# Nanobody design against a Barnase-EndoU-ColicinE5/D-RelE like nuclease domain

The target is the Phage-Barnase-EndoU-ColicinE5/D-RelE like nuclease 2 domain-containing protein from a Candidatus Aenigmatarchaeota archaeon.

Target sequence: MHLFKDKFGRNIRLTEERLQHIITDHPELLKPTGKIEETLMFPSIVIKSEDDPYVWLYYRPYKVFTRQKSFLLVIVKISNGEGFAITAFFVKNLQKGEVVWKA

Starting nanobody, numbered sequentially along the chain: QVQLVESGGGSAQPGGSLRLSCAVSGSGFIIIALGWFRQAPGKQRELVARIYAGGDDTNYADSVKGRFTISRDNGWNTVYLQSNSLKPEDSAVYYCNVWAFNLRPLRMEHYWGQGTQVTVSS

Backbone model:
């Protein structure tokens, strides 16, 4: 079990099963716990998903390709003022939703 | 593409039980949550139960709390609904739902099964 704080002071948990899922499915995300922690604490944009206001999308830009930036997206289910990380992977575009934080 | 196959529907007496299963297959998506919805004739489709990846956090409709239990296999290839203490008002078509991050195009989407009938009679 990994425990992080997000930008809003909430505890966000990442289980070993989820970490292994991220490693297996997104091998380009090297050493994912460090980037996940950084994205949760210091996102550039945080969005509530359209379908479920308790599913939050944390984005932080990284340089992952020559001369291109992508966002790390960390998807979190918020429950009772805490959260669980669902997955993390690199994306180029933001999802639609309510922007609740922008750096 | 995502494919969903429900099974386990049928008839039950009041107070009885049914176990619904949904096989999830395909590629090109990341599961956010698996769930069950239902629709009775003349009514809107409603959430029954959902289980989220990341901690197995669950949501239930108030009408089924304490009676229904959602679960999944270790691989996220099957979602189950254990439906106990069934009532006539539980009669509906039950739909398996996958809420997913589709990779092409990159979008959150819902995918639905064809449905399985549950009928609870007196």
């Amino acid at each position: 079990m990994h425990l992080f704080k997000d930008k809003f002071g909430r505890n966000i948990r990442l289980t070993e099963e989820r970490l292994q899922h991220i490693i297996t499915d997104h091998p380009e995300l090297l050493k994912p716990t460090g980037k996940i922690e950084e994205t949760l604490m210091f996102p550039s944009i945080v969005i509530k998903s359209e379908d479920d206001p308790y599913v939050w999308l944390y984005y932080r830009p990284y340089k992952v390709f020559t001369r291109q930036k992508s966002f790390l997206l960390v998807i979190v289910k918020i429950s009772n003022g805490e959260g669980f990380a669902i997955t993390a992977f690199f994306v180029k575009n933001l999802q639609k939703g309510e922007v609740v934080w922008k750096a | 593409q995502v494919q969903l196959v429900e099974s386990g529907g049928g008839s039950a007496q009041p107070g009885g039980s049914l176990r619904l299963s949904c096989a999830v297959s395909g590629s090109g998506f990341i599961i956010i949550a698996l769930g069950w919805f239902r629709q009775a004739p003349g009514k809107q489709r409603e959430l029954v139960a959902r289980i989220y990846a990341g901690g197995d956090d669950t949501n239930y409709a108030d009408s089924v709390k304490g009676r229904f239990t959602i679960s999944r296999d270790n691989g996220w290839n099957t979602v189950y609904l254990q439906s106990n203490s069934l009532k006539p008002e539980d009669s509906a078509v039950y739909y398996c739902n996958v809420w997913a991050f589709n990779l092409r195009p990159l979008r959150m989407e819902h995918y639905w099964g064809q449905g399985t009938q549950v009928t609870v009679s007196s």

All structures and outcomes here are computed predictions, not laboratory measurements.

## 1. M108T

M108T, in CDR3, is predicted to bind much worse than the starting design. The methionine rests against target L57. Threonine keeps the backbone hydrogen bond to target Q95 but loses L57, probably because it is too short and polar. Binder H110 also loses its hydrogen bond to target D51.

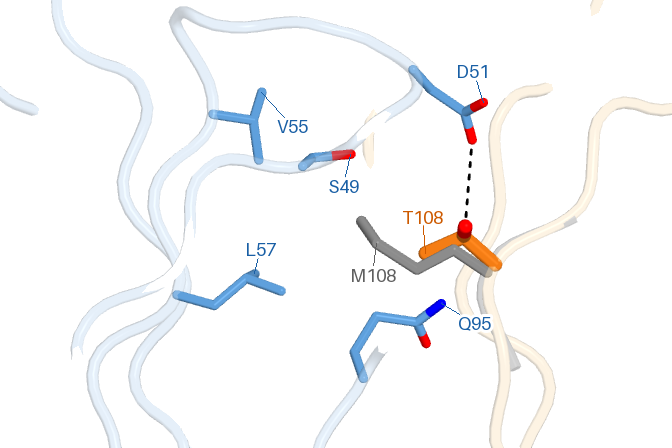
M108T near target L57 and Q95, with the old side chain in gray, the new one in orange and target residues in blue. Throughout, dashed lines are the polar contacts of just the one model drawn; the description keeps to bonds found in a majority of the models.

## 2. G55Y + F101Y

G55Y + F101Y is expected to hurt. In CDR2, tyrosine lies against target F84, which the glycine only grazes. In CDR3, Y101 keeps the phenylalanine's contacts with target L73, I75, F89 and Q95, and adds a hydrogen bond to Q95. These gains do not explain the decline, and neither replacement can be singled out.

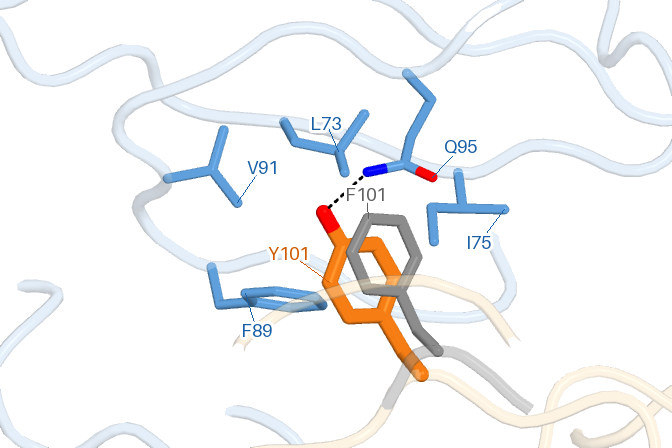
F101Y among target L73, I75, F89, V91 and Q95.

## 3. G54V

For G54V, the predicted effect is strongly negative. This CDR2 glycine lightly brushes target R18, F84, A85 and I86, and with valine the complex cannot be modelled reliably. A branched side chain may not fit so close to the target, or the loop may need glycine's backbone freedom.

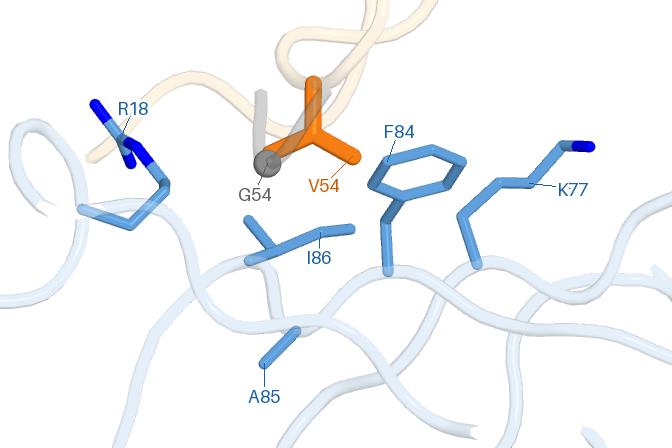
G54V beside target R18, F84, A85 and I86.

## 4. H110Y

With H110Y, predicted binding is greatly reduced. The CDR3 histidine hydrogen-bonds to target D51, whereas the mutant has no dependable placement on the target. Tyrosine can also donate a hydrogen bond, but its longer reach may suit this aspartate poorly.

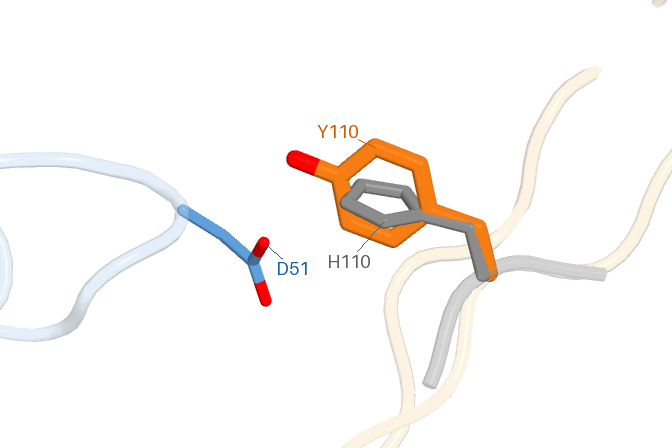
H110Y next to target D51.

## 5. A53Q + W99S

The A53Q + W99S mutant is predicted to bind worse. In CDR2, glutamine turns a faint contact with target R18 into a hydrogen bond. In CDR3, serine gives up the tryptophan's contacts with target S49, D51, D52 and V55, including a hydrogen bond to D51.

The surroundings shift too. Binder I32 meets target I86 and binder N59 bonds to target K77, while binder I30 leaves target T87 and binder D57 and H110 lose hydrogen bonds. Removing the broad indole ring is a plausible cause of the decline, though this pair does not isolate it.

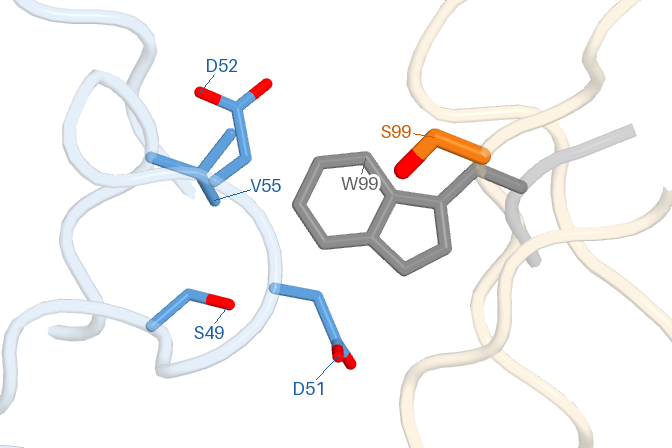
W99S with target S49, D51, D52 and V55.

## 6. I30L + R50K

Predicted binding is essentially unchanged by I30L + R50K, and neither replacement is kept. In CDR1, leucine retains the isoleucine's contacts with target H26 and F89 but not T87. In CDR2, lysine preserves the arginine's salt bridge with target D52. Both conserve the original chemistry, which may be why the pair is tolerated.

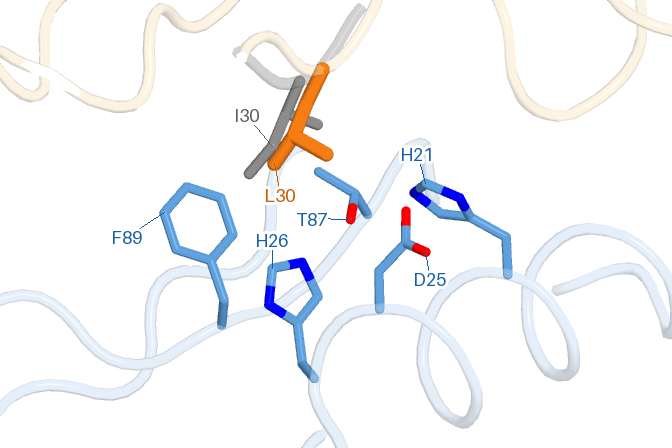
I30L near target H26, T87 and F89.

## 7. Y52W + A53E

Y52W + A53E is expected to hurt badly. Binder Y52 lies against target D52, V55 and K77 and hydrogen-bonds to that aspartate, while binder A53 skims target R18 and I86. Tryptophan removes the hydroxyl and adds bulk, and glutamate adds length and charge. The mutant's position is too uncertain to show which matters.

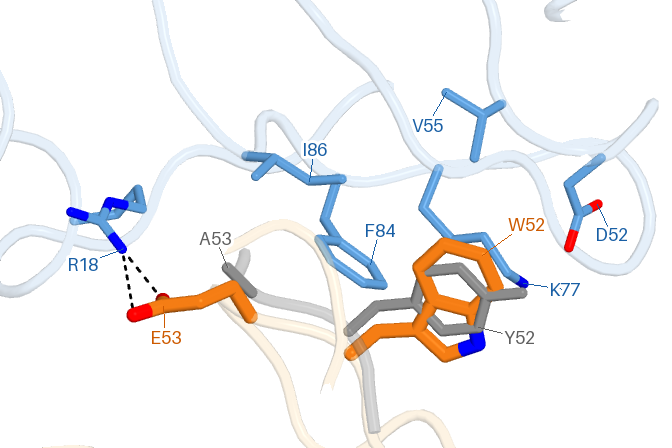
Y52W + A53E with target R18, D52, V55, K77 and I86.

## 8. Y52I + G55P + D57G

The predicted effect of Y52I + G55P + D57G, all in CDR2, is strongly negative. Isoleucine touches target K77 and I86 but loses the tyrosine's hold on target D52 and V55. Proline rests on target R13 and F84. Glycine gives up the aspartate's salt bridge to target K77 and its hydrogen bond to S79.

Binder R50 now sits near the like-charged target K77, and binder M108 loses its backbone bond to target Q95. Lost polar pairing and charge repulsion may together outweigh the new packing.

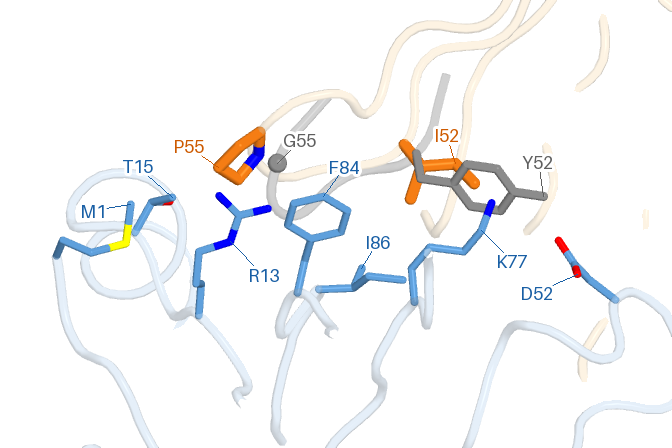
Y52I + G55P with target R13, D52, K77, F84 and I86.

## 9. N59W + F101I + H110K

N59W + F101I + H110K reduces predicted binding. In CDR2, tryptophan reaches target Y54, where the asparagine only grazed K77. Lysine turns the histidine's hydrogen bond with target D51 into a salt bridge. Isoleucine keeps target F89 and adds T87, but loses the phenylalanine's L73, I75 and Q95.

Binder I30 also leaves target F89, and binder M108 loses its bond to target Q95. Thinner coverage of this largely hydrophobic patch could be responsible, but the replacements cannot be separated.

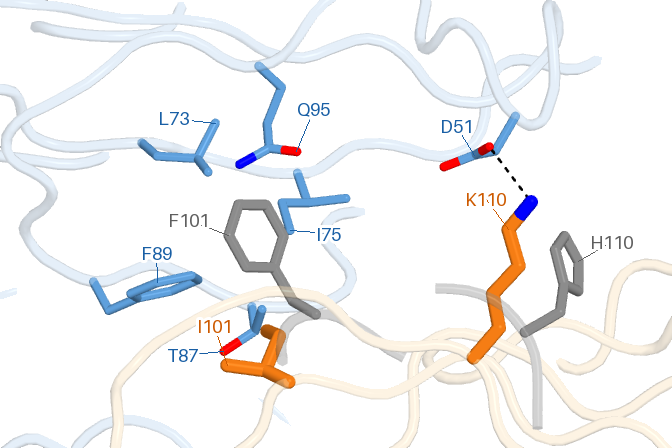
F101I + H110K with target D51, L73, I75, T87, F89 and Q95.

## 10. L106G + M108F

L106G + M108F is predicted to bind much better, and it succeeds the starting design as the running best. Glycine gives up the leucine's contact with target V91 and backbone bond to Q95, keeping only a light touch on Q95. Phenylalanine retains the methionine's contact with target L57 and also covers I75 and Q95, though the backbone bond goes here too.

Binder F101 moves off target L73 and I75, and binder I32 gains target I86. A large nonpolar ring at 108 plausibly suits these strand residues, consistent with the poor prediction for threonine. Glycine may help the loop adjust, so the credit belongs to the pair.

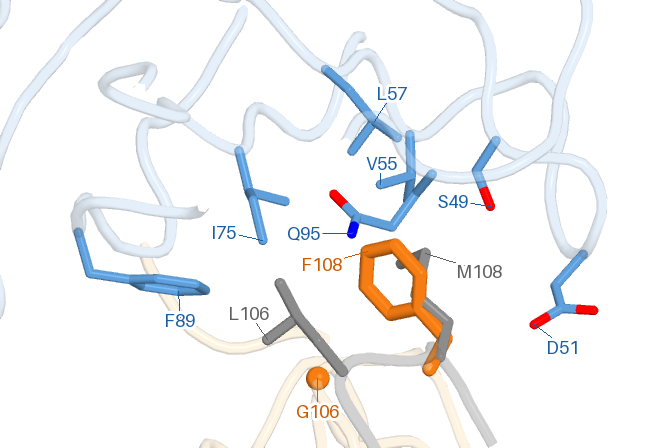
M108F + L106G with target L57, I75, F89 and Q95.

## 11. G54L + W99E + G106N

With G54L + W99E + G106N, predicted binding falls sharply, and no trustworthy complex emerges. Leucine adds bulk where glycine skirts target T15, R18, F84 and A85. Glutamate removes the tryptophan ring and could be repelled by target D51 and D52. Asparagine replaces the glycine near target Q95. Any of these could contribute.

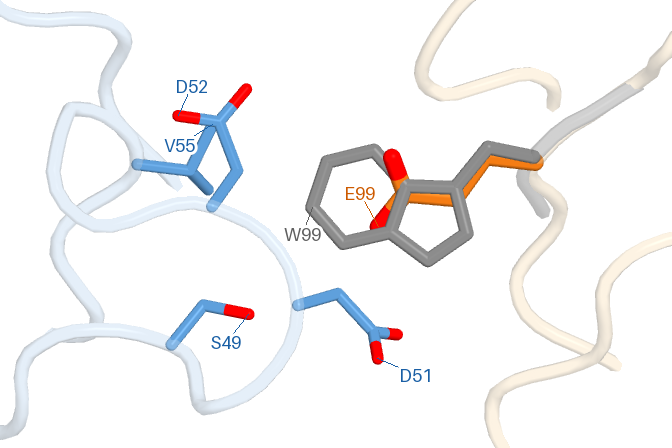
W99E, overlaid on the earlier design's pose, with target S49, D51, D52 and V55.

## 12. E109Y

E109Y is expected to help and becomes the running best. Neither side chain at this CDR3 position makes lasting contact with the target. Elsewhere, binder Y52 gains target F84 and binder D57 loses its hydrogen bond to target S79. The contacts offer no clear explanation, so the effect may be indirect, through loop shape or overall charge.

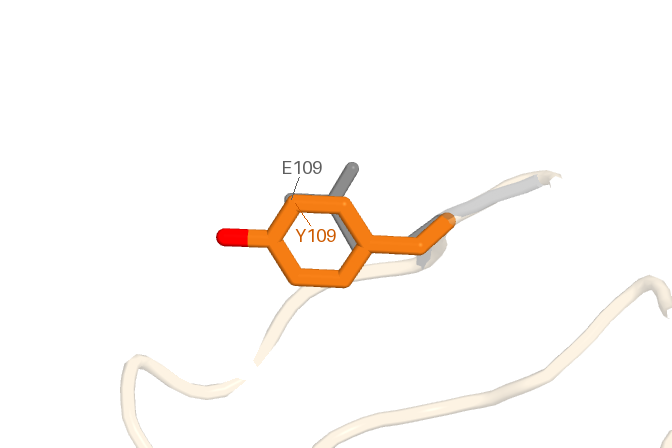
E109Y, with no target residue close enough to draw.

## 13. A100G

A100G leaves predicted binding about the same, so the running best stands. Neither residue at this CDR3 position engages the target, and the methyl group appears dispensable.

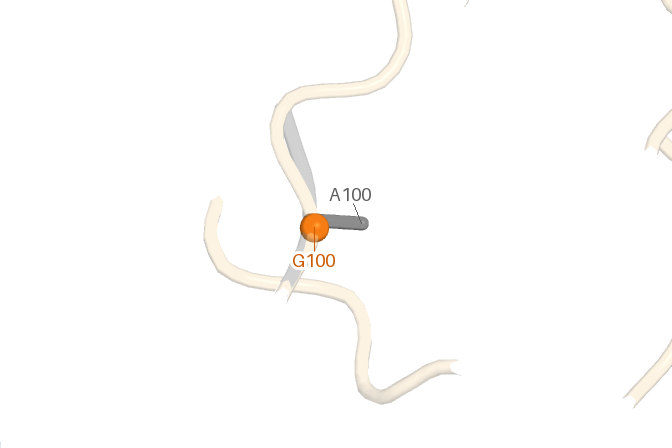
A100G, with no target residue near enough to show.

## 14. A53D + G54F + F101L

The A53D + G54F + F101L mutant is predicted to bind far worse, and its placement is unreliable. Aspartate and phenylalanine replace small residues lying close to target R18 and F84. Leucine removes the ring that meets target F89, V91 and Q95. Crowding at binder position 54 would fit the results with valine and leucine there, although the other replacements may add to the loss.

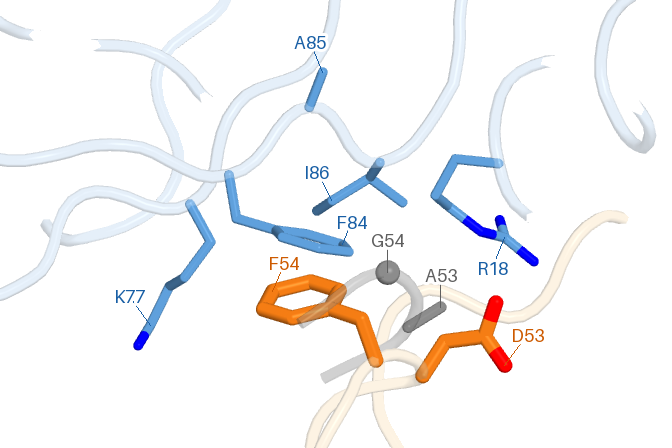
G54F + A53D beside target R18, F84, A85 and I86.

## 15. D57I + A100G + P105R

Predicted binding is improved by D57I + A100G + P105R, which becomes the running best. The aspartate forms a salt bridge with target K77 and touches F84. Isoleucine trades that charge pairing for packing against K77, S79 and F84, plausibly using the nonpolar stem of the lysine. Binder R50 loses its salt bridge to target D52, and binder Y52 loses packing against target D52 and F84 but keeps its hydrogen bond.

CDR3 positions 100 and 105 stay clear of the target before and after. Since A100G alone is neutral, D57I or P105R is the likelier source of the gain, but neither is tested alone.

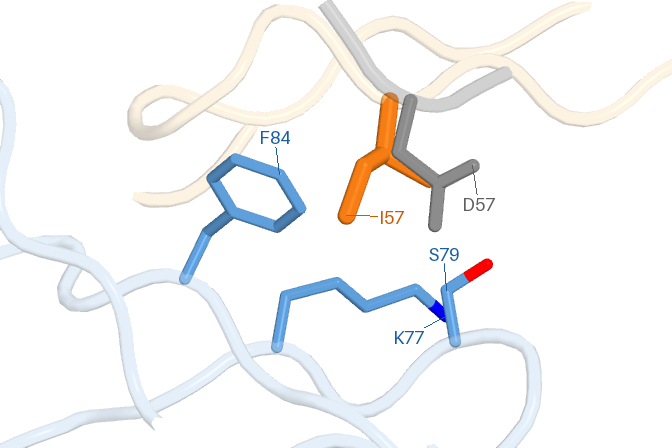
D57I against target K77, S79 and F84.

## 16. W99L

W99L is expected to hurt considerably. Tryptophan spans target S49, D51, D52 and V55, whereas leucine only grazes D51. Hydrophobicity alone seems insufficient. The site probably needs the indole's breadth, which serine and glutamate also lack.

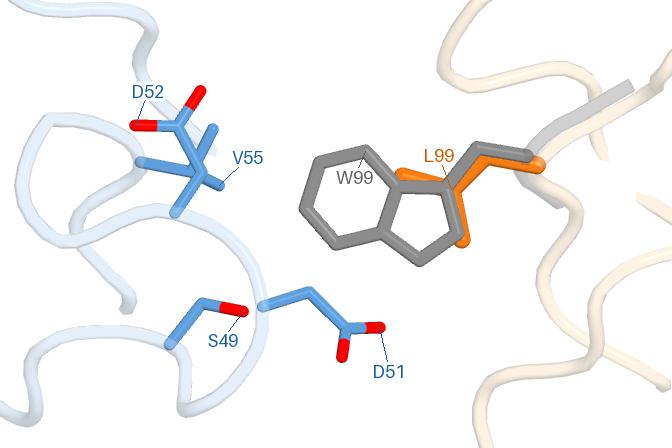
W99L with target S49, D51, D52 and V55.

## 17. Y52I + G55R + F101S

For Y52I + G55R + F101S, the predicted effect is severely negative, and the model cannot settle on a complex. Isoleucine lacks the hydroxyl that bonds to target D52, and serine lacks the ring that meets target F89, V91 and Q95. Arginine adds bulk and charge near target T15 and F84. Losing both aromatic side chains may be too costly, though individual effects are unresolved.

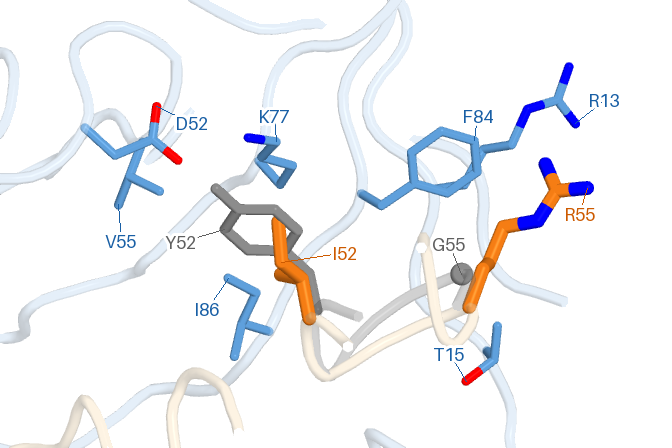
Y52I + G55R with target R13, T15, D52, V55, K77 and F84.

## 18. G55L

G55L is predicted to bind worse. Leucine lies against target M1, T15 and F84, where glycine only brushes T15 and F84, so lost contact is not the explanation. Mutants carrying tyrosine, proline or arginine here also decline, which suggests that the CDR2 loop benefits from glycine's backbone freedom.

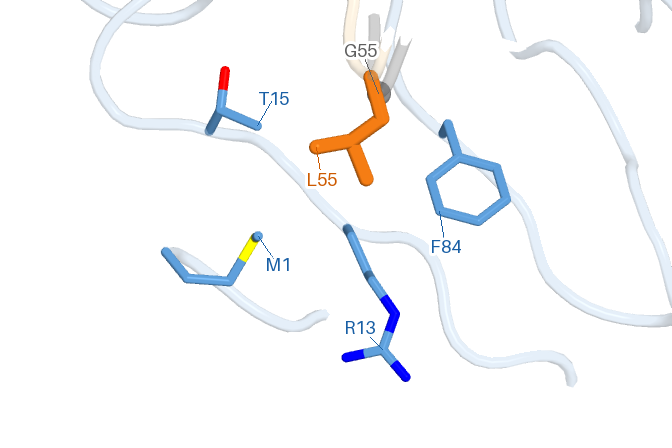
G55L near target M1, R13, T15 and F84.

## What the predictions favor

The best design is mutant 15, which carries D57I + A100G + P105R + L106G + M108F + E109Y. Its interface is modelled confidently, and it is predicted to bind much better than the starting design.

Final sequence: QVQLVESGGGSAQPGGSLRLSCAVSGSGFIIIALGWFRQAPGKQRELVARIYAGGDITNYADSVKGRFTISRDNGWNTVYLQSNSLKPEDSAVYYCNVWGFNLRRGRFYHYWGQGTQVTVSS

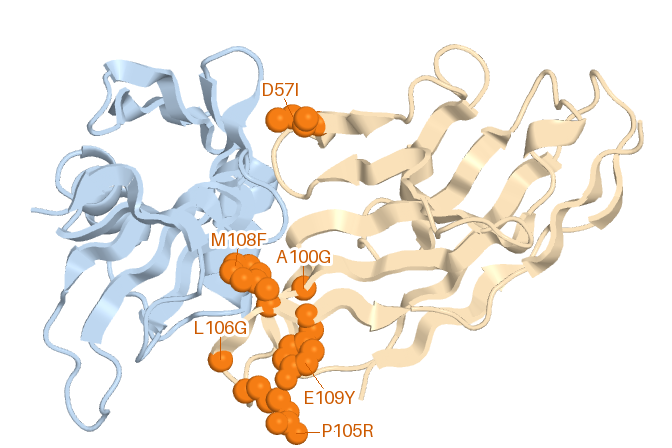
The final complex, with the target in pale blue, the binder in pale orange and side chains that differ from the start as orange spheres.

The predictions favor large aromatic side chains in CDR3. Binder W99 covers target S49, D51, D52 and V55, binder F108 covers target L57, I75 and Q95, and binder F101 covers target F89, V91 and Q95. Aliphatic side chains extend this surface, with binder I30 on target H26, T87 and F89, binder I32 on target I86, and binder L103 on target F89.

The favored polar contacts are hydrogen bonds from binder Y52 to target D52, from binder H110 to target D51, and from the backbone of binder G106 to target Q95. Salt bridges appear optional, since the best design does without them and sets binder I57 against target K77, S79 and F84.

In CDR2, the predictions favor keeping glycine at 54 and 55, with the small A53 resting on target R18. They argue against bulk at those glycines, smaller side chains at 99, threonine at 108 and tyrosine at 110. Mutants that replace binder Y52 or F101 also fare worse in the predictions, though always alongside other replacements.